# Reading the interface between an antibody Fv and XisI

The starting design is an antibody Fv that sits with both chains against the XisI protein from an Anaerolineae bacterium. Every structure and effect on binding here comes from computational prediction, not measurement.

Target: MNDTPQLIHIVQYEVDDYAKGTTFGGITYPISDAERQTYSVIIVPDVPRKYKAGVVVVARVLNDKVIIDEDITDRPLWEELVRAGIPREQIILAYAGEKAPEPPES

Starting design: VH: QVQLQQSGPGLVKPSGTLSLTCAVSGALIDPSYLWSWVRQSPGRGLEWIGGIRLFLGAKYSPSLKSRVTMSVDQPKNQFSLHLTSVTAADTAVYYCARVYGYDYYWGQGTLVTVSS VL: DIQLTQSPSSLSVSVGDRVTITCRASQAIYSLLAWYQQKPGKAPKLLLYAASNLQSGVPSRFSGSGSGTDFTLTISSLQPEDFATYYCQHYETPYFFGGGTKVEIK

Co-folded model of the target and the binder:
């Protein structure tokens, strides 16, 4: 429990790093819902549009777990979180089919 | 309805370059997917050659990395495979695929024979 | 570099037999392993993902187990339509397929 505020801080910090230094042919934005402990980066494509606006990474903090719902990058968020001190067993790769404690709302 | 349609020559001479193209219809090529090439031969089974994410570049099988390149032609909504210095060992059925993790949407397959 | 070793390379079996196929990774891949079934002239069909999760529409006689480096696919009672080649795959780039296991009629 003493680690939960630290966990949230690490996750938000590492997720927000995906909105820097990389454009994917568009502009990236950090989008957070701190009330639901959900942290993401989206991309809005350059004009003229050649692909849909979309998600780069999405992570949620739920209890003592980090749930990664999406990661399209070649620099996996889970590796960055481990490097930052979060044990791999606290990370659930939902985008890869690992079971999360709660299903996402549709 | 997404469709992947392969094209390219079915016969390549030894030491030449194998070149295949996958045309995507019904959806745009986008960074949500790993746009991949896989081959299959009796001696090797299934072999992931590599995949490209739009604007992130490509990842290749370590065994083929020195001879393979992949690219996306965004105006034509196509992605392509080039494998250089081919030998008879590169004879295989080649598939393009749209890949999301473990989920494949396959092209029709193209037999490419390396022979003089 | 992660390599997958599948064994056996082939099996001669009868309808009703219990079939076990193994896949061993050269280093830990956690649960990031899928199993595919392929029949001649067809594209591979997903059976299981995240080591043990059964794909929708796949019969319950198929099951998977393992984590880390050692994985198994089990067919509890082989049916005539199950004669095929089976592949494991690690699905984090670079991807690797196992060498395949051909399940043949005795």
């Amino acid at each position: 429990m003493n680690d939960t505020p630290q966990l949230i801080h690490i996750v938000q910090y590492e997720v927000d790093d995906y909105a820097k230094g990389t454009t994917f042919g568009g502009i990236t934005y950090p989008i957070s819902d701190a009330e639901r402990q959900t942290y993401s980066v989206i991309i809005v494509p350059d004009v003229p549009r050649k692909y849909k606006a979309g998600v780069v990474v999405v992570a949620r903090v739920l209890n003592d777990k980090v749930i990664i719902d999406e990661d399209i990058t070649d620099r996996p968020l889970w590796e960055e979180l481990v490097r930052a001190g979060i044990p791999r067993e606290q990370i659930i790769l939902a985008y890869a089919g690992e079971k999360a404690p709660e299903p996402p709302e549709s | 309805q997404v469709q992947l349609q392969q094209s390219g020559p079915g016969l390549v001479k030894p030491s030449g370059t194998l070149s295949l193209t996958c045309a995507v219809s019904g959806a745009l090529i986008d960074p949500s997917y790993l746009w991949s090439w896989v081959r299959q031969s009796p001696g090797r089974g299934l072999e992931w050659i590599g995949g490209i994410r739009l604007f992130l570049g490509a990842k290749y099988s370590p065994s083929l990395k020195s001879r393979v390149t992949m690219s996306v032609d965004q105006p034509k909504n196509q992605f392509s495979l080039h494998l250089t210095s081919v030998t008879a060992a590169d004879t295989a059925v080649y598939y393009c695929a749209r890949v999301y993790g473990y989920d494949y949407y396959w092209g029709q397959g193209t037999l490419v024979t390396v022979s003089s | 570099d992660i390599q997958l070793t599948q064994s056996p390379s082939s099996l001669s079996v009868s309808v009703g037999d219990r079939v076990t196929i193994t896949c061993r990774a050269s280093q830990a891949i956690y649960s990031l392993l899928a199993w595919y079934q392929q029949k001649p002239g067809k594209a591979p069909k997903l059976l299981l993902y995240a080591a043990s999760n059964l794909q929708s529409g796949v019969p319950s006689r198929f099951s998977g187990s393992g984590s880390g480096t050692d994985f198994t696919l089990t067919i509890s009672s082989l049916q005539p339509e199950d004669f095929a080649t089976y592949y494991c795959q690690h699905y984090e780039t670079p991807y690797f397929f196992g060498g395949g296991t051909k399940v043949e009629i005795k």

Numbering is sequential along each chain rather than following an antibody scheme. The heavy-chain CDR-H1 and CDR-H2 loops gather around target Tyr51, with CDR-H2 also reaching Phe24 and Ile72, while CDR-H3 meets Glu70 and Ala96. The light chain covers target Trp78, Arg88, Leu93 and the stretch from Ala96 to Glu98. Each variant is built on, and compared with, the best design so far, called the incumbent.

## The heavy-chain loops and the target's strands

Judged against the starting design, heavy-chain Pro31→Phe + Leu54→Pro confers improved predicted binding. In CDR-H1, Pro31 leans on target Tyr51, whereas Phe31 reaches Ile43, Gly54 and Ile72. In CDR-H2, Pro54 keeps the leucine's contact with Tyr51. Burying an aromatic ring among nonpolar groups plausibly helps, but neither mutation is tested alone, so the credit is shared. Both carry forward.

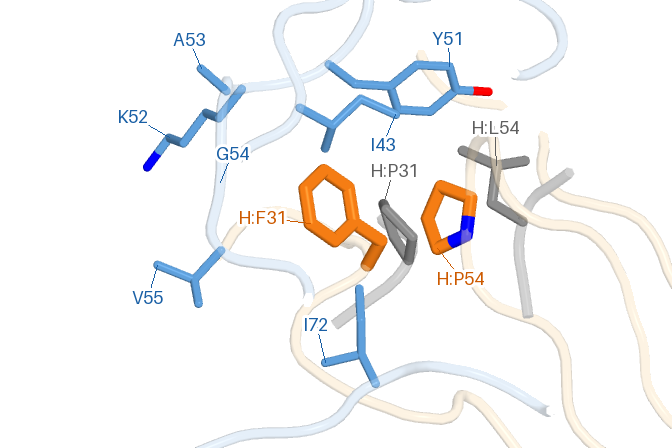
Heavy-chain Pro31→Phe + Leu54→Pro near target Ile43, Tyr51, Gly54 and Ile72, with old side chains gray, new ones orange and target residues blue. These views use one predicted model apiece and draw its polar contacts as dashes; the text goes by what most predictions agree on, which may be fewer bonds.

For heavy-chain Tyr100→Phe, the computed verdict is destabilizing for binding. This CDR-H3 tyrosine lies against target Glu70 and hydrogen-bonds to it. Phenylalanine has no hydroxyl to offer the carboxylate and only grazes Glu70 and Tyr95, suggesting that the hydroxyl is what makes the ring useful here. Tyr100 stays.

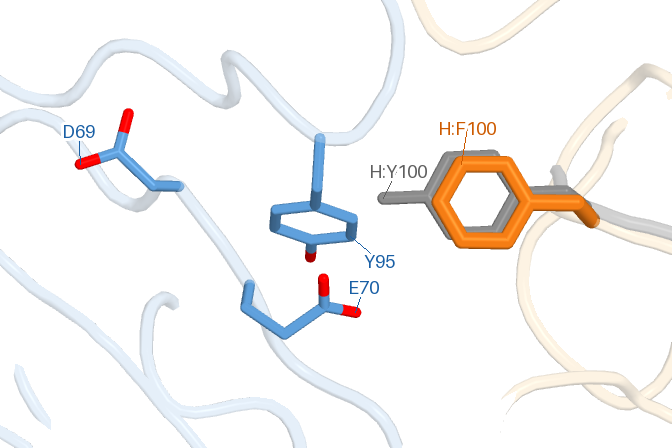
Heavy-chain Tyr100→Phe beside target Asp69, Glu70 and Tyr95.

With heavy-chain Gly101→Tyr, the modelled complex is likely tighter than the incumbent's. The glycine makes no consistent target contact. Tyrosine hydrogen-bonds to target Glu70 and the Asp71 backbone while resting against both residues and Tyr95. It appears to fill unused space with a side chain that can both pack and bond. This variant becomes the incumbent.

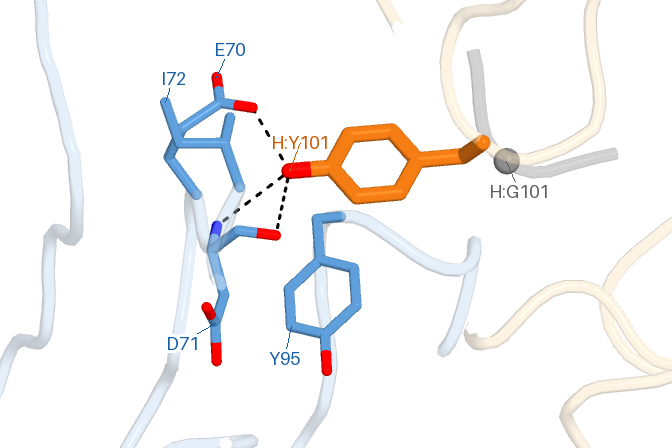
Heavy-chain Gly101→Tyr among target Glu70, Asp71, Ile72 and Tyr95.

## Polar contacts across both chains

Heavy-chain Phe31→Tyr + light-chain Tyr30→Asp is flagged for a possible loss of predicted affinity. Tyr31 keeps the phenylalanine's neighbours and adds hydrogen bonds to the target backbone at Lys52 and Gly54. In CDR-L1, Tyr30 lies against target Trp78 and Arg88; aspartate forms a salt bridge with Arg88 but leaves Trp78. The new polar bonds may not repay the lost aromatic contact or the cost of burying a hydroxyl. Neither mutation is kept.

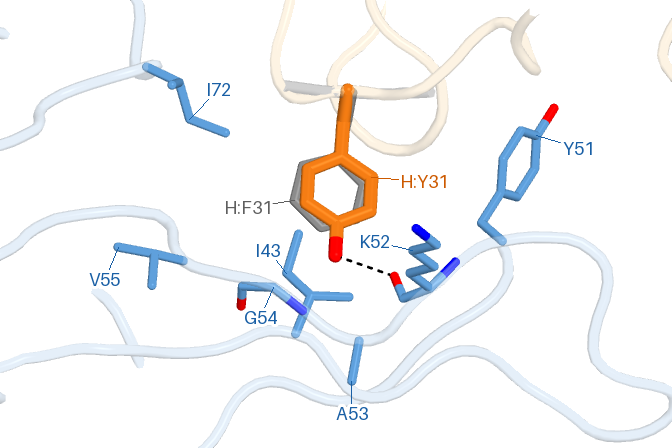
Heavy-chain Phe31→Tyr near target Ile43, Lys52, Gly54 and Ile72.

Against the incumbent, light-chain Ser31→Thr confers essentially no change in predicted binding. Both side chains hydrogen-bond from CDR-L1 to target Glu98, and threonine's extra methyl seems to add nothing. Serine remains.

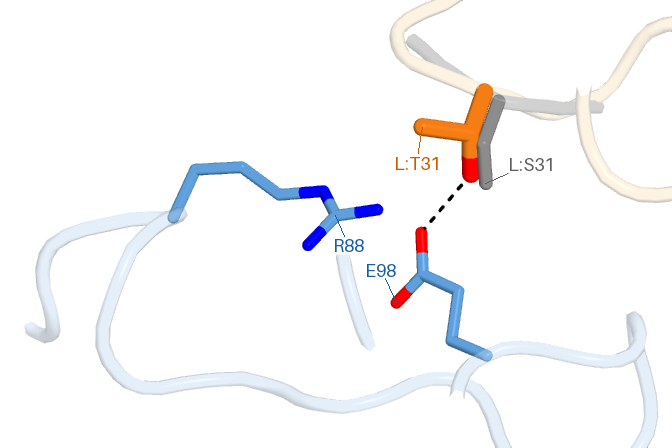
Light-chain Ser31→Thr with target Arg88 and Glu98.

Heavy-chain Tyr101→Arg comes out as destabilizing in the model. Arginine forms a salt bridge with target Glu70, keeps the Asp71 backbone bond and still touches Tyr95, but loses the ring's packing against Glu70 and Asp71. Elsewhere, heavy-chain Gln74 loses a hydrogen bond to target Tyr51, and light-chain Glu92 leaves target Pro76. A complementary charge apparently cannot replace the ring's fit, and Tyr101 is retained.

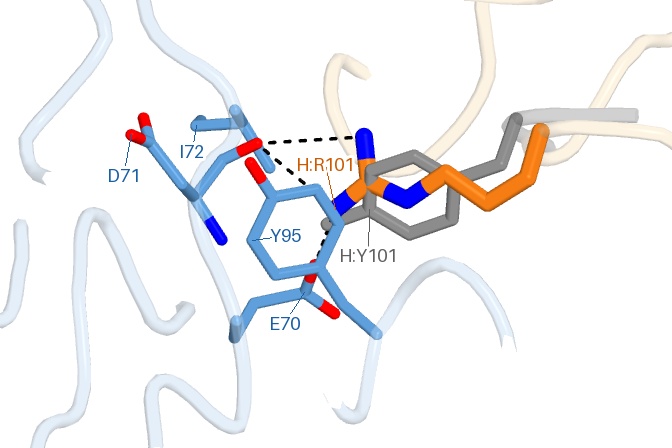
Heavy-chain Tyr101→Arg near target Glu70, Asp71 and Tyr95.

The complex bearing heavy-chain Arg53→Met is predicted to be far looser than the incumbent's. In CDR-H2, Arg53 lies along target Ile72 and hydrogen-bonds to its backbone. Methionine preserves the nonpolar contact but has no side-chain donor, and a new contact between heavy-chain Lys59 and target Asp74 does not compensate. That points to the backbone bond as an anchor, and arginine stays.

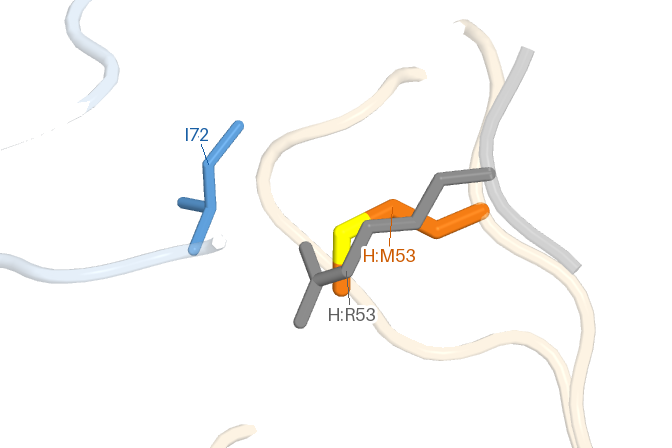
Heavy-chain Arg53→Met beside target Ile72.

Light-chain Tyr49→Phe probably does nothing for computed affinity. This framework position rests on target Gly97 with either ring, so the hydroxyl looks dispensable, unlike that of heavy-chain Tyr100. The incumbent keeps its tyrosine.

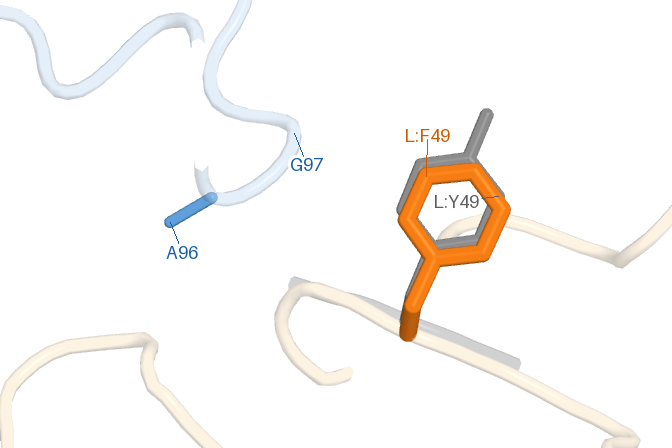
Light-chain Tyr49→Phe beside target Ala96 and Gly97.

Relative to the incumbent, heavy-chain Arg53→Ile + Tyr101→Asn confers greatly diminished predicted binding. Isoleucine loses the backbone bond to target Ile72 and hardly reaches that residue. Asparagine touches target Tyr95 and bonds to its backbone, but gives up Glu70 and Asp71. The result fits the earlier substitutions at both positions, though the loss cannot be divided between them. The pair is discarded.

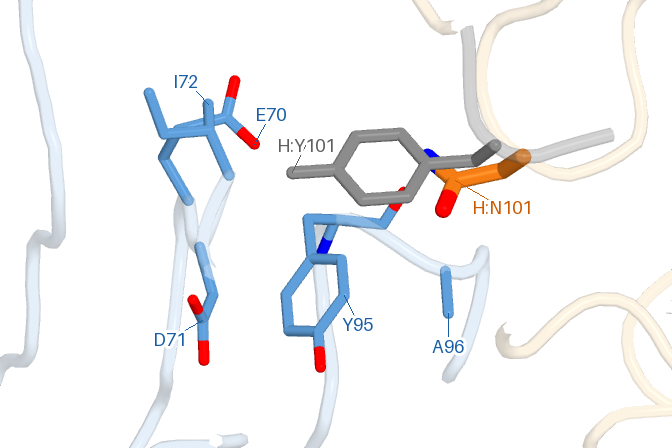
Heavy-chain Tyr101→Asn with target Glu70, Asp71, Tyr95 and Ala96.

## The light chain, from target Trp78 to Glu98

For light-chain Tyr30→Gly + Ala50→Gly, the modelled verdict is destabilizing. Gly30 abandons target Trp78 and Arg88. In CDR-L2, Ala50 sits against target Gly97, while Gly50 merely brushes Ala96. Light-chain Leu32 picks up a contact with target Ala96, but the pair strips away packing surface and may also make the loops more flexible. Neither glycine carries forward.

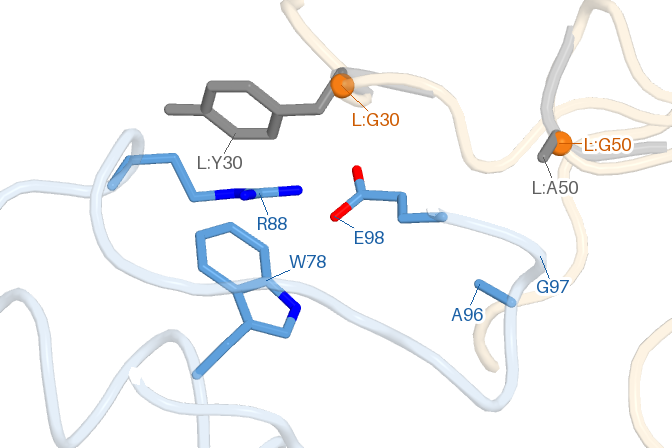
Light-chain Tyr30→Gly + Ala50→Gly near target Trp78, Arg88, Ala96 and Gly97.

With light-chain Tyr91→Arg + Glu92→Ile, the predicted complex is likely much looser than the incumbent's. In CDR-L3, Tyr91 rests on target Ala96 and bonds to its backbone; arginine finds no lasting partner. Glu92 touches target Pro76 and hydrogen-bonds to Trp78, despite the nearby negative charge of Glu79. Isoleucine removes that repulsion but only skims Trp78 and Glu79.

Heavy-chain Tyr102 gains a bond to the target's Ala96 backbone, but other contacts lapse, including light-chain Ser31 with target Glu98 and heavy-chain Pro54 with target Tyr51. The disruption seems to spread across both chains, and the incumbent stands.

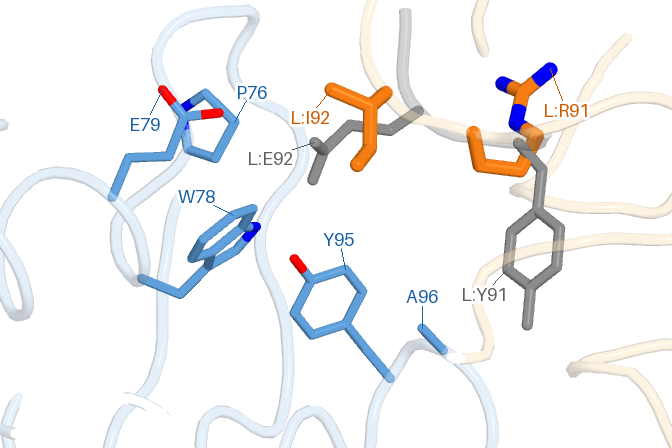
Light-chain Tyr91→Arg + Glu92→Ile near target Pro76, Trp78, Glu79 and Ala96.

Light-chain Ala50→Val raises a flag for possible affinity loss in the prediction. Valine keeps the contact with target Gly97 and extends to Glu98, but the hydrogen bond from light-chain Ser31 to Glu98 disappears. The branched side chain may crowd the glutamate away from its partner. Alanine stays.

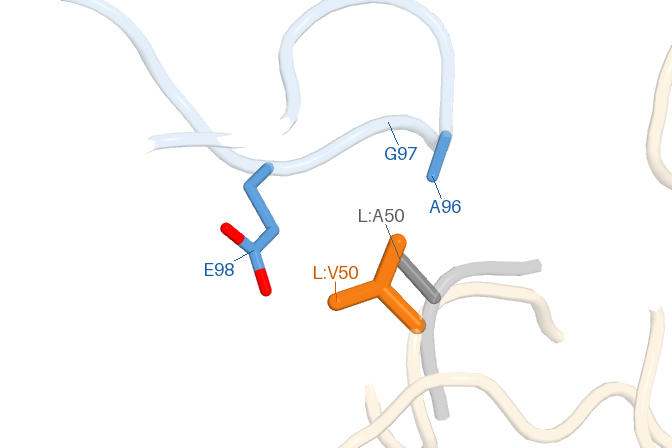
Light-chain Ala50→Val beside target Ala96, Gly97 and Glu98.

## CDR-H1 and CDR-H3, at target Lys52 and Tyr95

Compared with the incumbent, heavy-chain Ser32→Pro confers improved predicted binding. Its own contacts explain little: serine grazes target Ile72, and proline grazes Lys52 and Ile72. Nearby, however, heavy-chain Asp30 now settles against target Tyr51 and Lys52 and bonds to the Lys52 backbone, although heavy-chain Gln74 loses its bond to Tyr51. Proline restricts the backbone, so it may hold CDR-H1 in a shape that presents Asp30 better. The mutation carries forward.

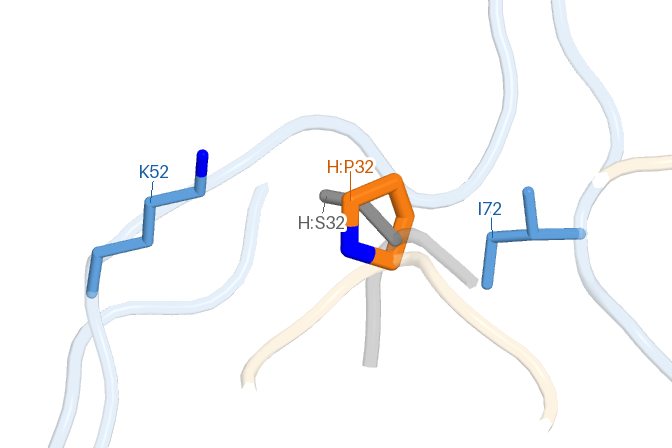
Heavy-chain Ser32→Pro near target Lys52 and Ile72.

Heavy-chain Asp30→Tyr is computed to be strongly destabilizing for binding. Tyrosine lies against target Lys50, Tyr51 and Lys52 but loses the Lys52 backbone bond. Heavy-chain Phe31 also shifts toward Lys52 and away from target Ile43, Gly54 and Val55, while CDR-H2 gains contacts with target Thr73. The bulky ring seems to pull its neighbour out of the hydrophobic patch. Asp30 is retained.

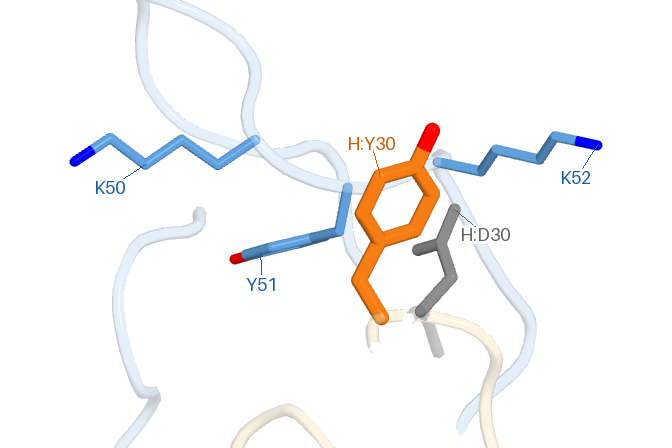
Heavy-chain Asp30→Tyr with target Lys50, Tyr51 and Lys52.

The modelled complex with heavy-chain Ile29→Leu + Tyr101→Arg is likely far looser than the incumbent's. Either residue at position 29 only brushes target Tyr51. Arg101 forms a salt bridge with target Glu70 and bonds to the Asp71 and Tyr95 backbones, but loses the packing against Asp71. Heavy-chain Arg53 gains a salt bridge with target Asp74, while heavy-chain Asp30 loses its packing against target Lys52. Arg101 is already unfavorable alone in an earlier background; the contacts do not clearly explain the larger drop here. Neither mutation is kept.

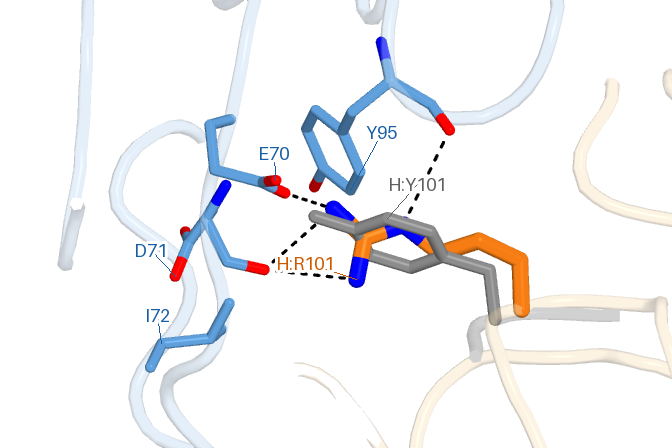
Heavy-chain Tyr101→Arg with target Glu70, Asp71, Ile72 and Tyr95.

Heavy-chain Tyr102→Arg registers as a probable no-op for predicted affinity. In the incumbent, this CDR-H3 tyrosine only skims target Tyr95 and Ala96. Arginine adds a hydrogen bond to the Tyr95 backbone, perhaps too exposed to be worth much. Tyr102 stays.

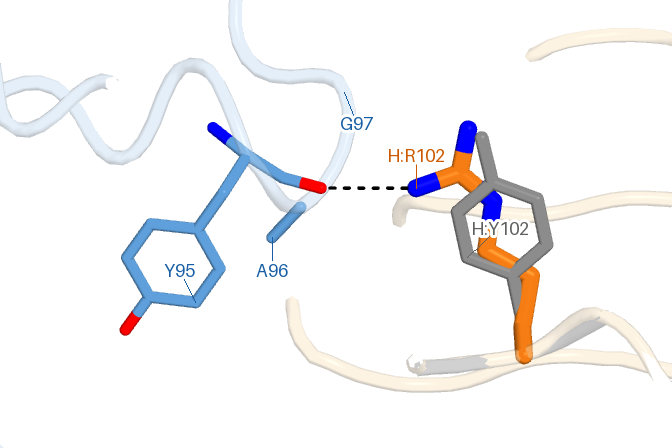
Heavy-chain Tyr102→Arg near target Tyr95, Ala96 and Gly97.

Judged against the incumbent, heavy-chain Phe31→Tyr + Tyr101→Lys confers diminished predicted binding. Tyr31 bonds to the target backbone from Lys52 to Gly54 but leaves Ile43, Val55 and Val56. Lys101 makes a salt bridge with target Glu70 and keeps the Asp71 backbone bond and Tyr95 contact, while losing the packing against Asp71. Both mutations trade packing for polar interactions, and either could be responsible. Neither is adopted.

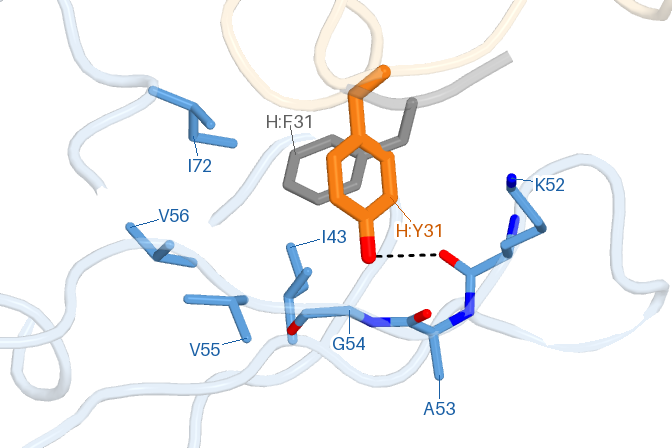
Heavy-chain Phe31→Tyr among target Ile43, Lys52, Gly54, Val55, Val56 and Ile72.

## What XisI wants from a binder

The best design overall carries heavy-chain Pro31→Phe + Ser32→Pro + Leu54→Pro + Gly101→Tyr and the original light chain. It is predicted to bind far better than the start, with a confidently modelled interface.

Final design: VH: QVQLQQSGPGLVKPSGTLSLTCAVSGALIDFPYLWSWVRQSPGRGLEWIGGIRPFLGAKYSPSLKSRVTMSVDQPKNQFSLHLTSVTAADTAVYYCARVYYYDYYWGQGTLVTVSS VL: DIQLTQSPSSLSVSVGDRVTITCRASQAIYSLLAWYQQKPGKAPKLLLYAASNLQSGVPSRFSGSGSGTDFTLTISSLQPEDFATYYCQHYETPYFFGGGTKVEIK

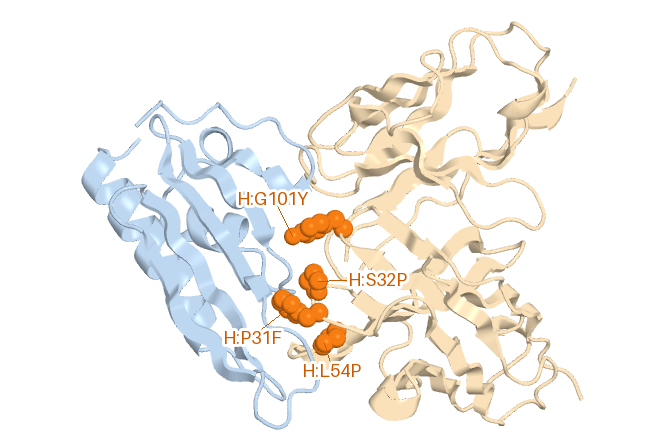
The whole final complex, with the target pale blue, the binder pale orange and side chains that differ from the start as orange spheres.

On the heavy chain, the predictions favor Arg53 as a donor to the target's Ile72 backbone, Tyr100 with its hydroxyl on target Glu70, and Tyr101 both bonding and packing around target Glu70, Asp71 and Tyr95. In CDR-H1, they favor a compact, polar Asp30 at target Lys52 and a rigid Pro32. Between them, Phe31 occupies the target's hydrophobic patch around Ile43 and Ile72, though it is only ever changed alongside another mutation. Phe55 makes broad contact around target Tyr51 but is untested.

On the light chain, they favor a small Ala50 against target Gly97, leaving room for the Ser31 hydroxyl to reach target Glu98. Paired mutations also support keeping aromatic Tyr30 at target Trp78 and Arg88, Tyr91 at target Ala96, and a hydrogen-bonding Glu92 at target Trp78. Light-chain positions 31 and 49 and heavy-chain position 102 tolerate the substitutions tried.

The predictions argue against nonpolar replacements at heavy-chain 53, extra bulk at heavy-chain 30 or light-chain 50, and giving up a well-seated ring for a salt bridge. In these models, XisI favors close packing combined with well-placed hydrogen bonds, many of them to its backbone.